# Variants of a minibinder against a Pseudoalteromonas beta-propeller

The target is a six-bladed beta-propeller from Pseudoalteromonas.

Target sequence: MERRTFLKTSSYLCASGALPLSAFAANSTLFDFSEQNTQRLDVQTVNKLAVKAPKMSVEAPSGERVSVTLKPAVARRYDALLYVHYEMSNEITVFDINGVQQGTIGLPDGFGSVSDFAIEPSQQLVYLIERGHHQIIVANFYGERLAHIGEFGTEVAAQLNGPRSLTLDDEGHVHVVDSGASSIKVFNNNGAFLYAYGQSRLGKAPIYRALDGTQHVVVTGGQLGDRKWFFDSSIRKLSALN

Starting minibinder: LSPEYEVLEEKDDPIDSNGKLATAHILARKVDDDGETREYVAVRFENPYSGEYYDIPLLHVRN

Backbone model:
């Protein structure tokens, strides 16, 4: 019952601004943009898409409230939609490929700066990492907290210390870059820890720009630019893709 | 606040900013990539785990 109702709600967000193509219906199965099913974008790429940044009111030192333009912090592309969290915003703003706003995803109350997020559109779920926090929050598109994944700790593999990035694989598993452990930790969609990888390849303070939605690519910063890694789940090892 | 910003005024008070308690507001200016000088209001927060401060500079809209 609840699951079927949930699917109905999912169609509202994805289709409301662009029912154009039911070509998005094709996207419900296999499509992504020309490159990847999911992709973390840098803020300069977002600006090149002519995305109009939202405004908010803040208090200046004088005590006067002034209008400011928000700064994009995290952007992810899923199929034909661009999801942008602006620093200080209470929501993730959704644009089409032409930069036209299609809707928003509300963040939970009191949620501030987001380090990364992942979208599960078929169930209308968002997976969130808040800056400085040690859990992944699972919420619906309306800001309701549904669950959390992980807990702070350094004593067992299932614990997290400074998670900074995540993605979902095609089995619905959550791959989390755990900075404190210099590894990627994998949880199922019920929050159970499954395994970890990348410990021998990722140095103590790796920089992860994004996990590719294919679960086989982990991007690490380096002297020669960003390097992509292929994760082979059958042997649970990384190999360089480039 | 990065060195490219020239701080003009700072007010250190604990105020609510978008559901979080800010520790300071900073009026600053910077020469942007297009060569224009623009004003920013930066909001300062404290990381609750490390105790380190971080600033979020926001472009002032003059309208």
């Amino acid at each position: 019952m609840e699951r079927r109702t949930f699917l109905k709600t999912s169609s509202y967000l994805c289709a409301s601004g662009a029912l154009p193509l039911s070509a998005f219906a094709a996207n419900s199965t296999l499509f992504d943009f020309s490159e990847q099913n999911t992709q973390r974008l840098d803020v300069q790429t977002v600006n090149k898409l002519a995305v109009k940044a939202p405004k908010m009111s803040v208090e200046a030192p004088s005590g006067e409230r002034v209008s400011v333009t928000l700064k994009p912090a995290v952007a992810r592309r899923y199929d034909a939609l661009l999801y942008v969290h602006y620093e200080m915003s209470n929501e993730i703003t959704v644009f089409d490929i032409n930069g036209v706003q299609q809707g928003t995803i509300g963040l939970p109350d009191g949620f501030g700066s987001v380090s990364d997020f992942a979208i599960e559109p078929s169930q209308q779920l968002v997976y969130l990492i808040e800056r400085g926090h040690h859990q992944i929050i699972v919420a619906n598109f309306y800001g309701e907290r549904l669950a959390h994944i992980g807990e702070f700790g350094t004593e067992v593999a299932a614990q997290l210390n400074g998670p900074r990035s995540l993605t979902l694989d095609d089995e619905g598993h959550v791959h989390v870059v755990d900075s404190g452990a210099s590894s990627i930790k994998v949880f199922n969609n019920n929050g159970a820890f499954l395994y970890a990888y990348g410990q021998s390849r990722l140095g103590k303070a790796p920089i992860y720009r994004a996990l590719d939605g294919t679960q086989h690519v982990v991007v690490t910063g380096g002297q020669l630019g960003d390097r992509k890694w292929f994760f082979d789940s059958s042997i649970r090892k990384l190999s360089a893709l480039n | 606040l990065s060195p490219e910003y020239e701080v003009l005024e700072e007010k250190d008070d604990p105020i609510d900013s978008n559901g979080k308690l800010a520790t300071a507001h900073i009026l600053a200016r910077k020469v942007d990539d297009d060569g224009e000088t623009r004003e920013y209001v930066a909001v300062r927060f404290e990381n609750p785990y490390s105790g380190e401060y971080y600033d979020i500079p926001l472009l002032h809209v003059r309208n």

All structures and binding outcomes here are computed predictions, not experimental measurements.

1. The first candidate is p.His25Thr + p.His60Leu. Binder His25, on strand 3, hydrogen-bonds to the backbone of target Glu59 and touches Pro61, while binder His60, on strand 5, rests on target Val66. Predicted binding is improved, and both changes are kept. Thr25 retains only the Pro61 contact, and Leu60 still meets Val66. Leucine may suit that nonpolar partner better, but neither change can be credited alone.

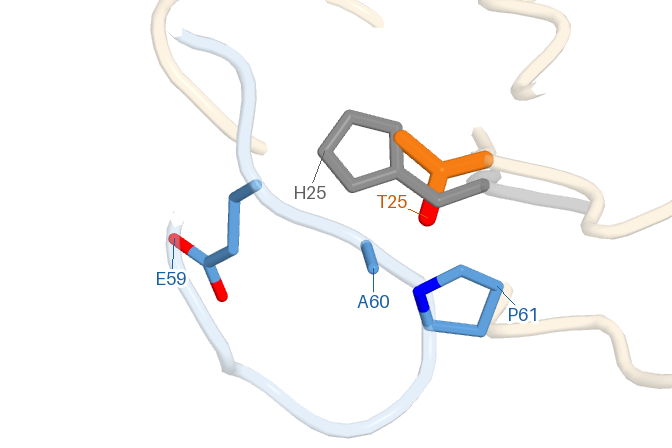
The p.His25Thr change beside target Glu59, Ala60 and Pro61, with the old side chain gray, the new one orange and target residues blue. Only one of the repeated predictions is pictured each time, with dashes for its possible hydrogen bonds; the description keeps to bonds found in a majority of the models.

2. The change p.Ile15His replaces a strand 2 residue with no consistent target contact in the best design so far. Predicted binding is essentially unchanged, so Ile15 stays. Histidine finds no partner either. Binder Lys11 loses its salt bridge to target Glu59, and binder Asp13 comes near that like charge, at little apparent cost.

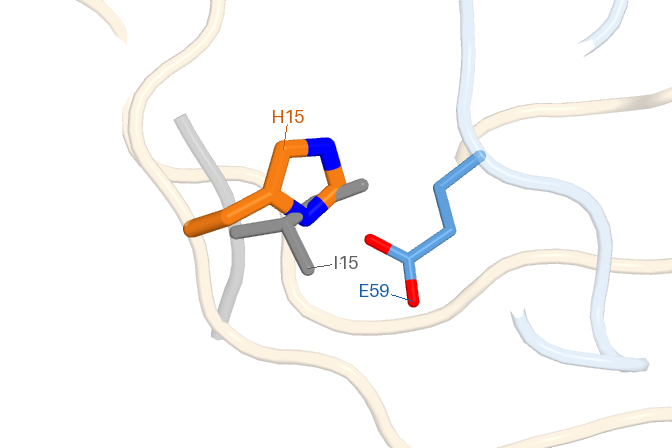
The p.Ile15His change with target Glu59.

3. With p.Leu60Thr, a smaller, polar side chain replaces the leucine lying against target Val66. This candidate is a far poorer predicted binder and cannot be placed reliably on the target. Threonine may be too short to cover Val66, which both histidine and leucine reach.

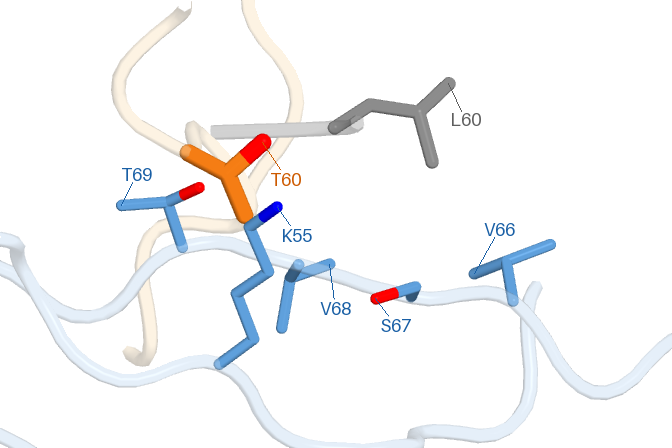
The p.Leu60Thr change overlaid on the earlier pose, near target Val66, Ser67 and Val68.

4. Next comes p.Glu10Thr + p.Asn47Tyr. Binder Glu10, on strand 1, only grazes target Pro61, as binder Asn47, on strand 4, does target Gly132. The pair underperforms badly in silico, leaving no trustworthy model of the complex. Such marginal contacts do not explain the loss, and either change could be responsible.

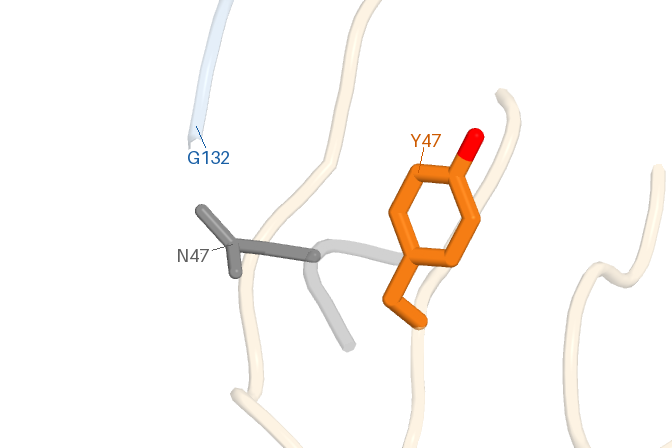
The p.Asn47Tyr change overlaid on the earlier pose, with target Gly132.

5. On strand 3, p.Leu27Phe enlarges a side chain that sits against target Pro61. Predicted binding is sharply reduced, and the binder's placement becomes uncertain. The space beside the proline probably fits leucine but not a rigid aromatic ring.

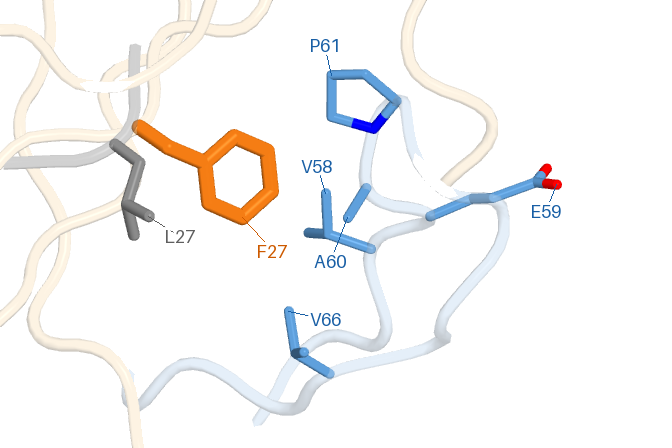
The p.Leu27Phe change among target Val58 to Pro61 and Val66.

6. In p.Glu9Gln + p.Leu27Phe, the same phenylalanine comes with the removal of a charge on strand 1. Both original residues touch target Pro61. This is again a much poorer predicted binder, with no dependable binding mode. Phenylalanine alone suffices for such a loss, so we learn little about Gln9.

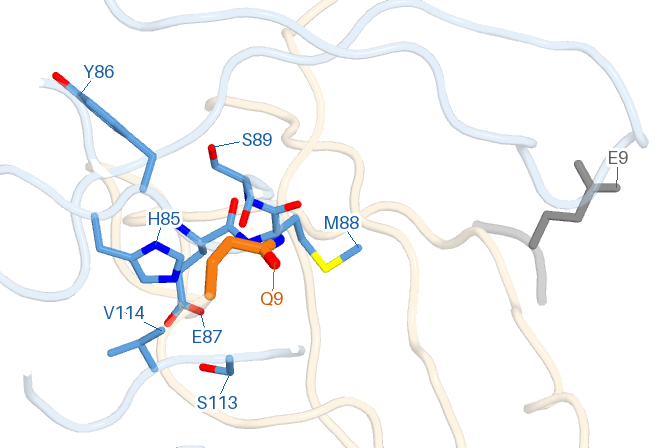
The p.Glu9Gln change overlaid on the earlier pose, with target His85 to Ser89, Ser113 and Val114.

7. The pair p.Glu9Val + p.Lys11Tyr alters two strand 1 residues that contact target Pro61, with the lysine also forming a salt bridge to target Glu59. It is predicted to destabilize the complex severely, and no clear arrangement emerges. Tyrosine may crowd the proline, though its effect cannot be separated from valine's.

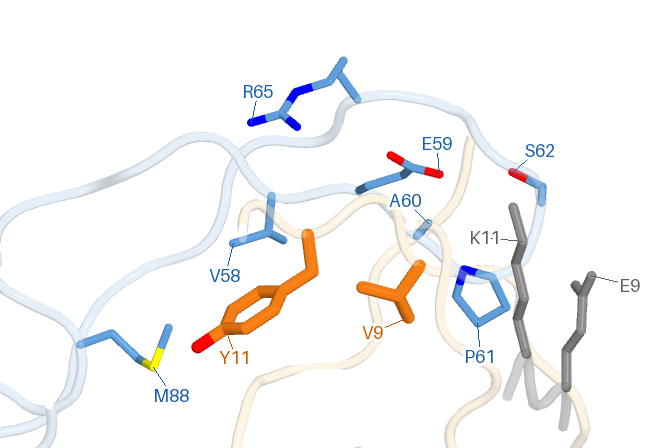
The p.Glu9Val + p.Lys11Tyr changes overlaid on the earlier pose, with target Val58 to Ser62, Arg65 and Met88.

8. With p.Lys11Asn, a short, neutral amide replaces that same lysine beside target Glu59 and Pro61. The candidate is a better predicted binder and becomes the best design so far. Asn11 gives up the salt bridge but still touches Pro61 and now hydrogen-bonds to its backbone. A compact bond to the main chain may be worth more here than a flexible ion pair.

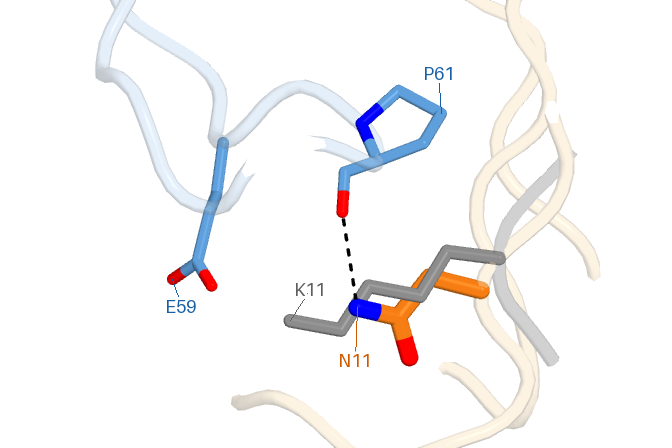
The p.Lys11Asn change with target Glu59 and Pro61.

9. The change p.Asn11Trp swaps that amide, bonded to the backbone of target Pro61, for an indole. Predicted binding is greatly reduced and the docking is unreliable, so Asn11 stays. Tryptophan probably forfeits the hydrogen bond and is too bulky, in line with the candidate carrying tyrosine here.

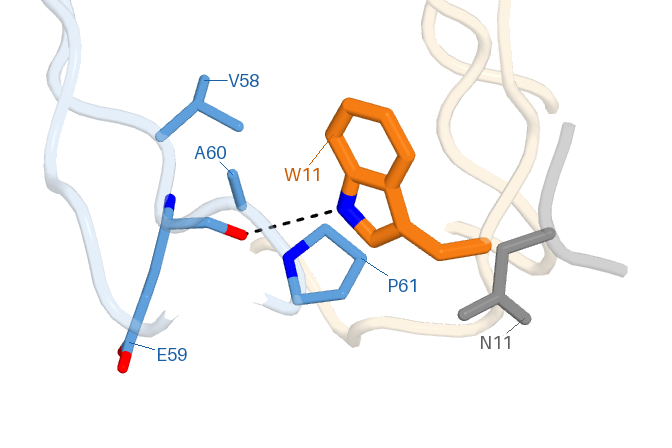
The p.Asn11Trp change beside target Val58 to Pro61.

10. On strand 2, p.Ser17Val replaces a serine that only brushes target Met88. The candidate outperforms the best design so far in silico, and Val17 is carried forward. It packs against Met88, plausibly because its methyl groups suit methionine better than a hydroxyl does. Elsewhere, binder Lys20 and Val41 gain contacts with target Gly110 and Ala60, respectively, while binder Tyr49 leaves target Gly132.

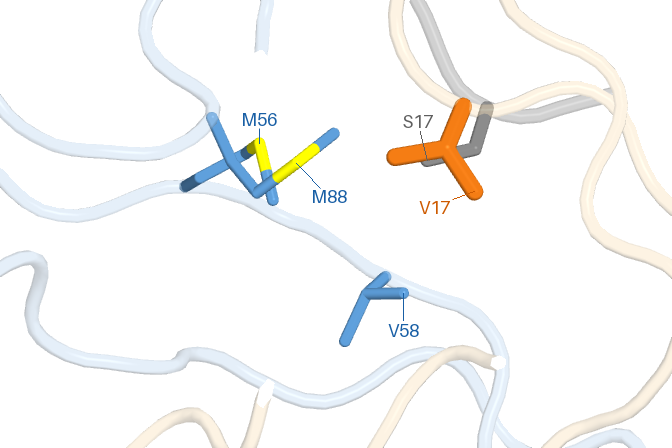
The p.Ser17Val change with target Met56, Val58 and Met88.

11. The change p.Leu59Glu puts a charge on strand 5, where the leucine touches target Thr69 and pairs with it backbone to backbone. Predicted binding stays about level, and Leu59 is retained. Glutamate loses the packing but keeps the hydrogen bond, suggesting that this position works mainly through its backbone.

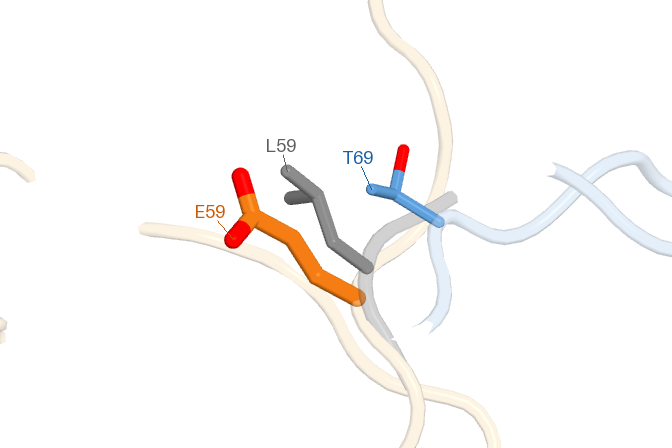
The p.Leu59Glu change with target Thr69.

12. Back on strand 1, p.Glu10Arg reverses the charge of a residue that scarcely reaches target Pro61. The result is a far poorer predicted binder with no well-defined position on the target. Direct contacts offer no explanation. Since both candidates lacking Glu10 fare badly, it may support the binder's own sheet or charge balance.

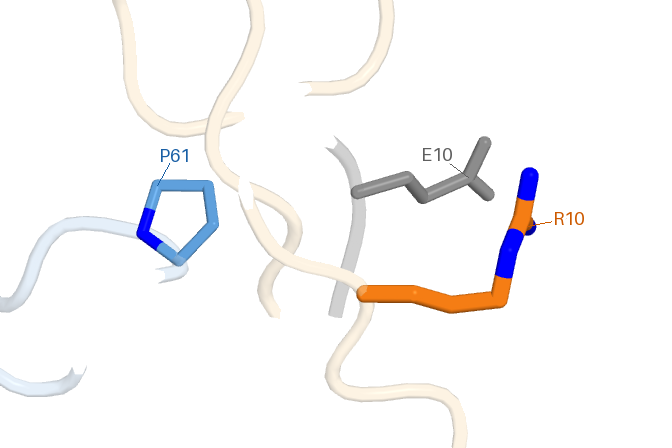
The p.Glu10Arg change overlaid on the earlier pose, with target Pro61.

13. In p.Ile56His, an imidazole replaces the strand 5 isoleucine lying against target Glu87 and Met88. The change is predicted to destabilize the complex strongly. His56 still touches Met88 and even hydrogen-bonds to Glu87, but binder Lys20 loses target Gly110 and Glu130, and binder Val41 loses target Ala60. The new bond probably cannot repay the cost of putting a polar ring in an aliphatic site.

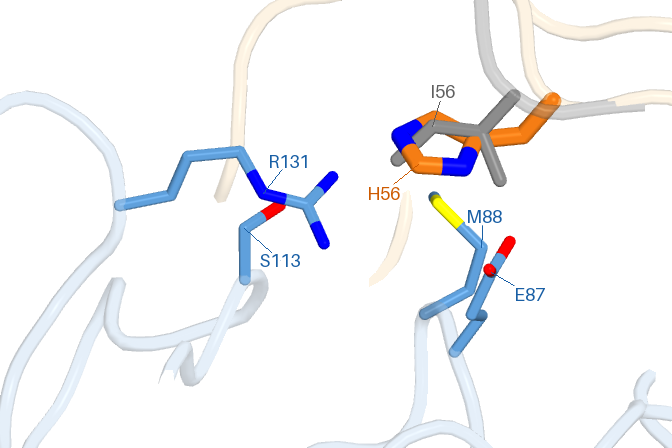
The p.Ile56His change among target Glu87, Met88, Ser113 and Arg131.

14. The change p.Val61Leu lengthens a binder loop residue that touches target Lys55, Ser67 and Val68 and pairs with the Ser67 backbone. Predicted binding is much the same, so Val61 remains. Leucine keeps all of this and also reaches target Thr69, suggesting room to spare. Binder Lys20 and Val41 lose the same contacts as in candidate 13, so those losses alone are unlikely to explain that result.

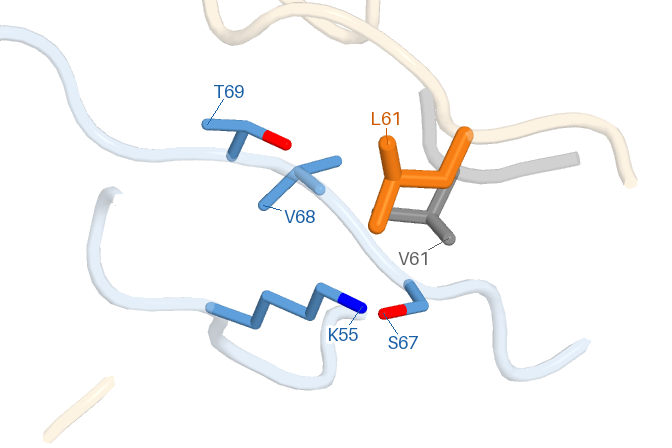
The p.Val61Leu change with target Lys55, Ser67, Val68 and Thr69.

15. On strand 4, p.Val43Thr introduces a hydroxyl where valine makes no persistent target contact. The candidate performs about equally in silico and is not kept. Thr43 touches target Met88 while binder Val17 loses it, so one contact may simply substitute for another.

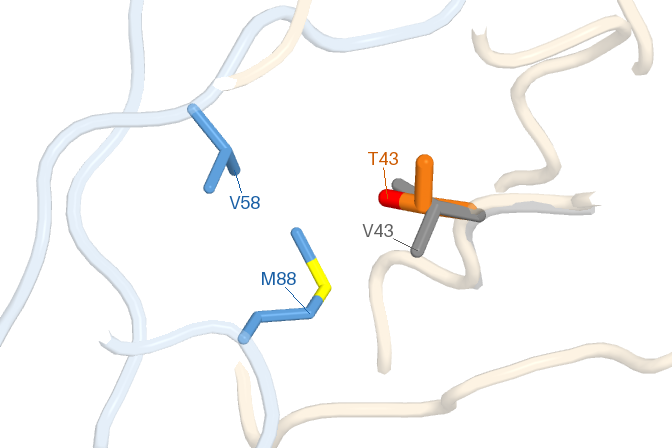
The p.Val43Thr change with target Val58 and Met88.

16. The pair p.Ile56Val + p.Leu58Ala trims two strand 5 side chains, the first touching target Glu87 and Met88, the second target Val68 and Met88. Predicted binding is effectively unchanged, and neither change is adopted. Val56 keeps both partners, while Ala58 keeps only Val68. Valine seems to preserve the aliphatic character that histidine lacks. New hydrogen bonds, from binder Asn47 to the target Arg131 backbone and from binder Tyr49 to target Glu130, may offset the lost packing.

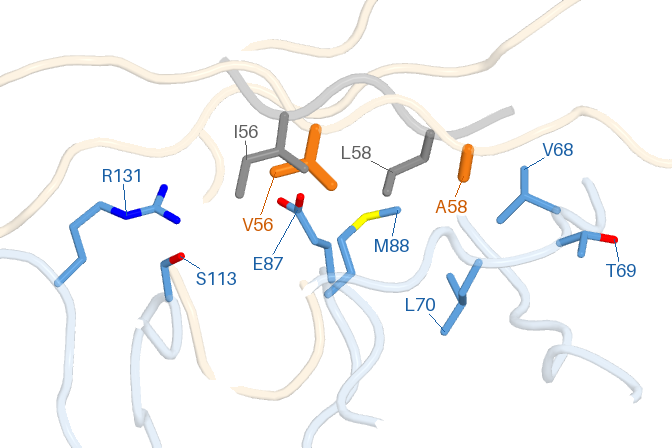
The p.Ile56Val + p.Leu58Ala changes near target Val68, Leu70, Glu87 and Met88.

The best design overall is candidate 10, which carries p.Lys11Asn + p.Ser17Val + p.His25Thr + p.His60Leu. It is a far better predicted binder than the start, and its interface is modelled with confidence.

Final sequence: LSPEYEVLEENDDPIDVNGKLATATILARKVDDDGETREYVAVRFENPYSGEYYDIPLLLVRN

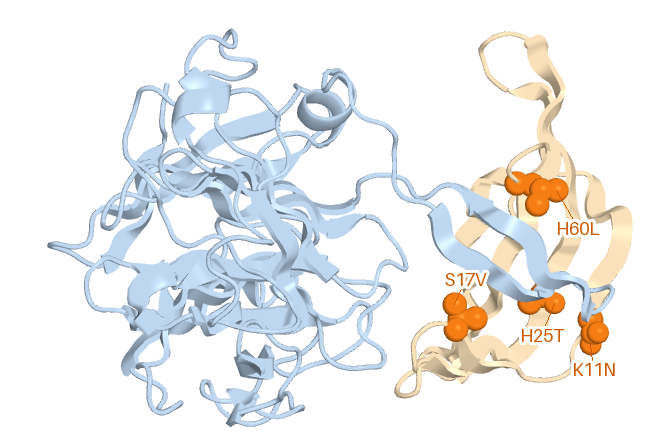
The whole final complex, with the target pale blue, the binder pale orange and side chains that differ from the start as orange spheres.

The predictions favor a binder that surrounds target Pro61 with modestly sized side chains: Glu9, Thr25, Leu27 and an Asn11 that bonds to the target backbone. At target Met88 they favor nonpolar packing, with valine at binder position 17 and isoleucine or valine at 56, alongside Phe45. Binder positions 59 and 61 pair with the backbone of target Thr69 and Ser67 and tolerate the substitutions tried, whereas position 60 does best with leucine against target Val66. Binder Tyr49 and Tyr54 cover the target loop from Arg131 to His134, though neither is varied here.

The predictions argue against aromatic bulk at binder positions 11 and 27, histidine at 56 and threonine at 60. They also favor leaving binder Glu10 in place, despite how little of the target it touches.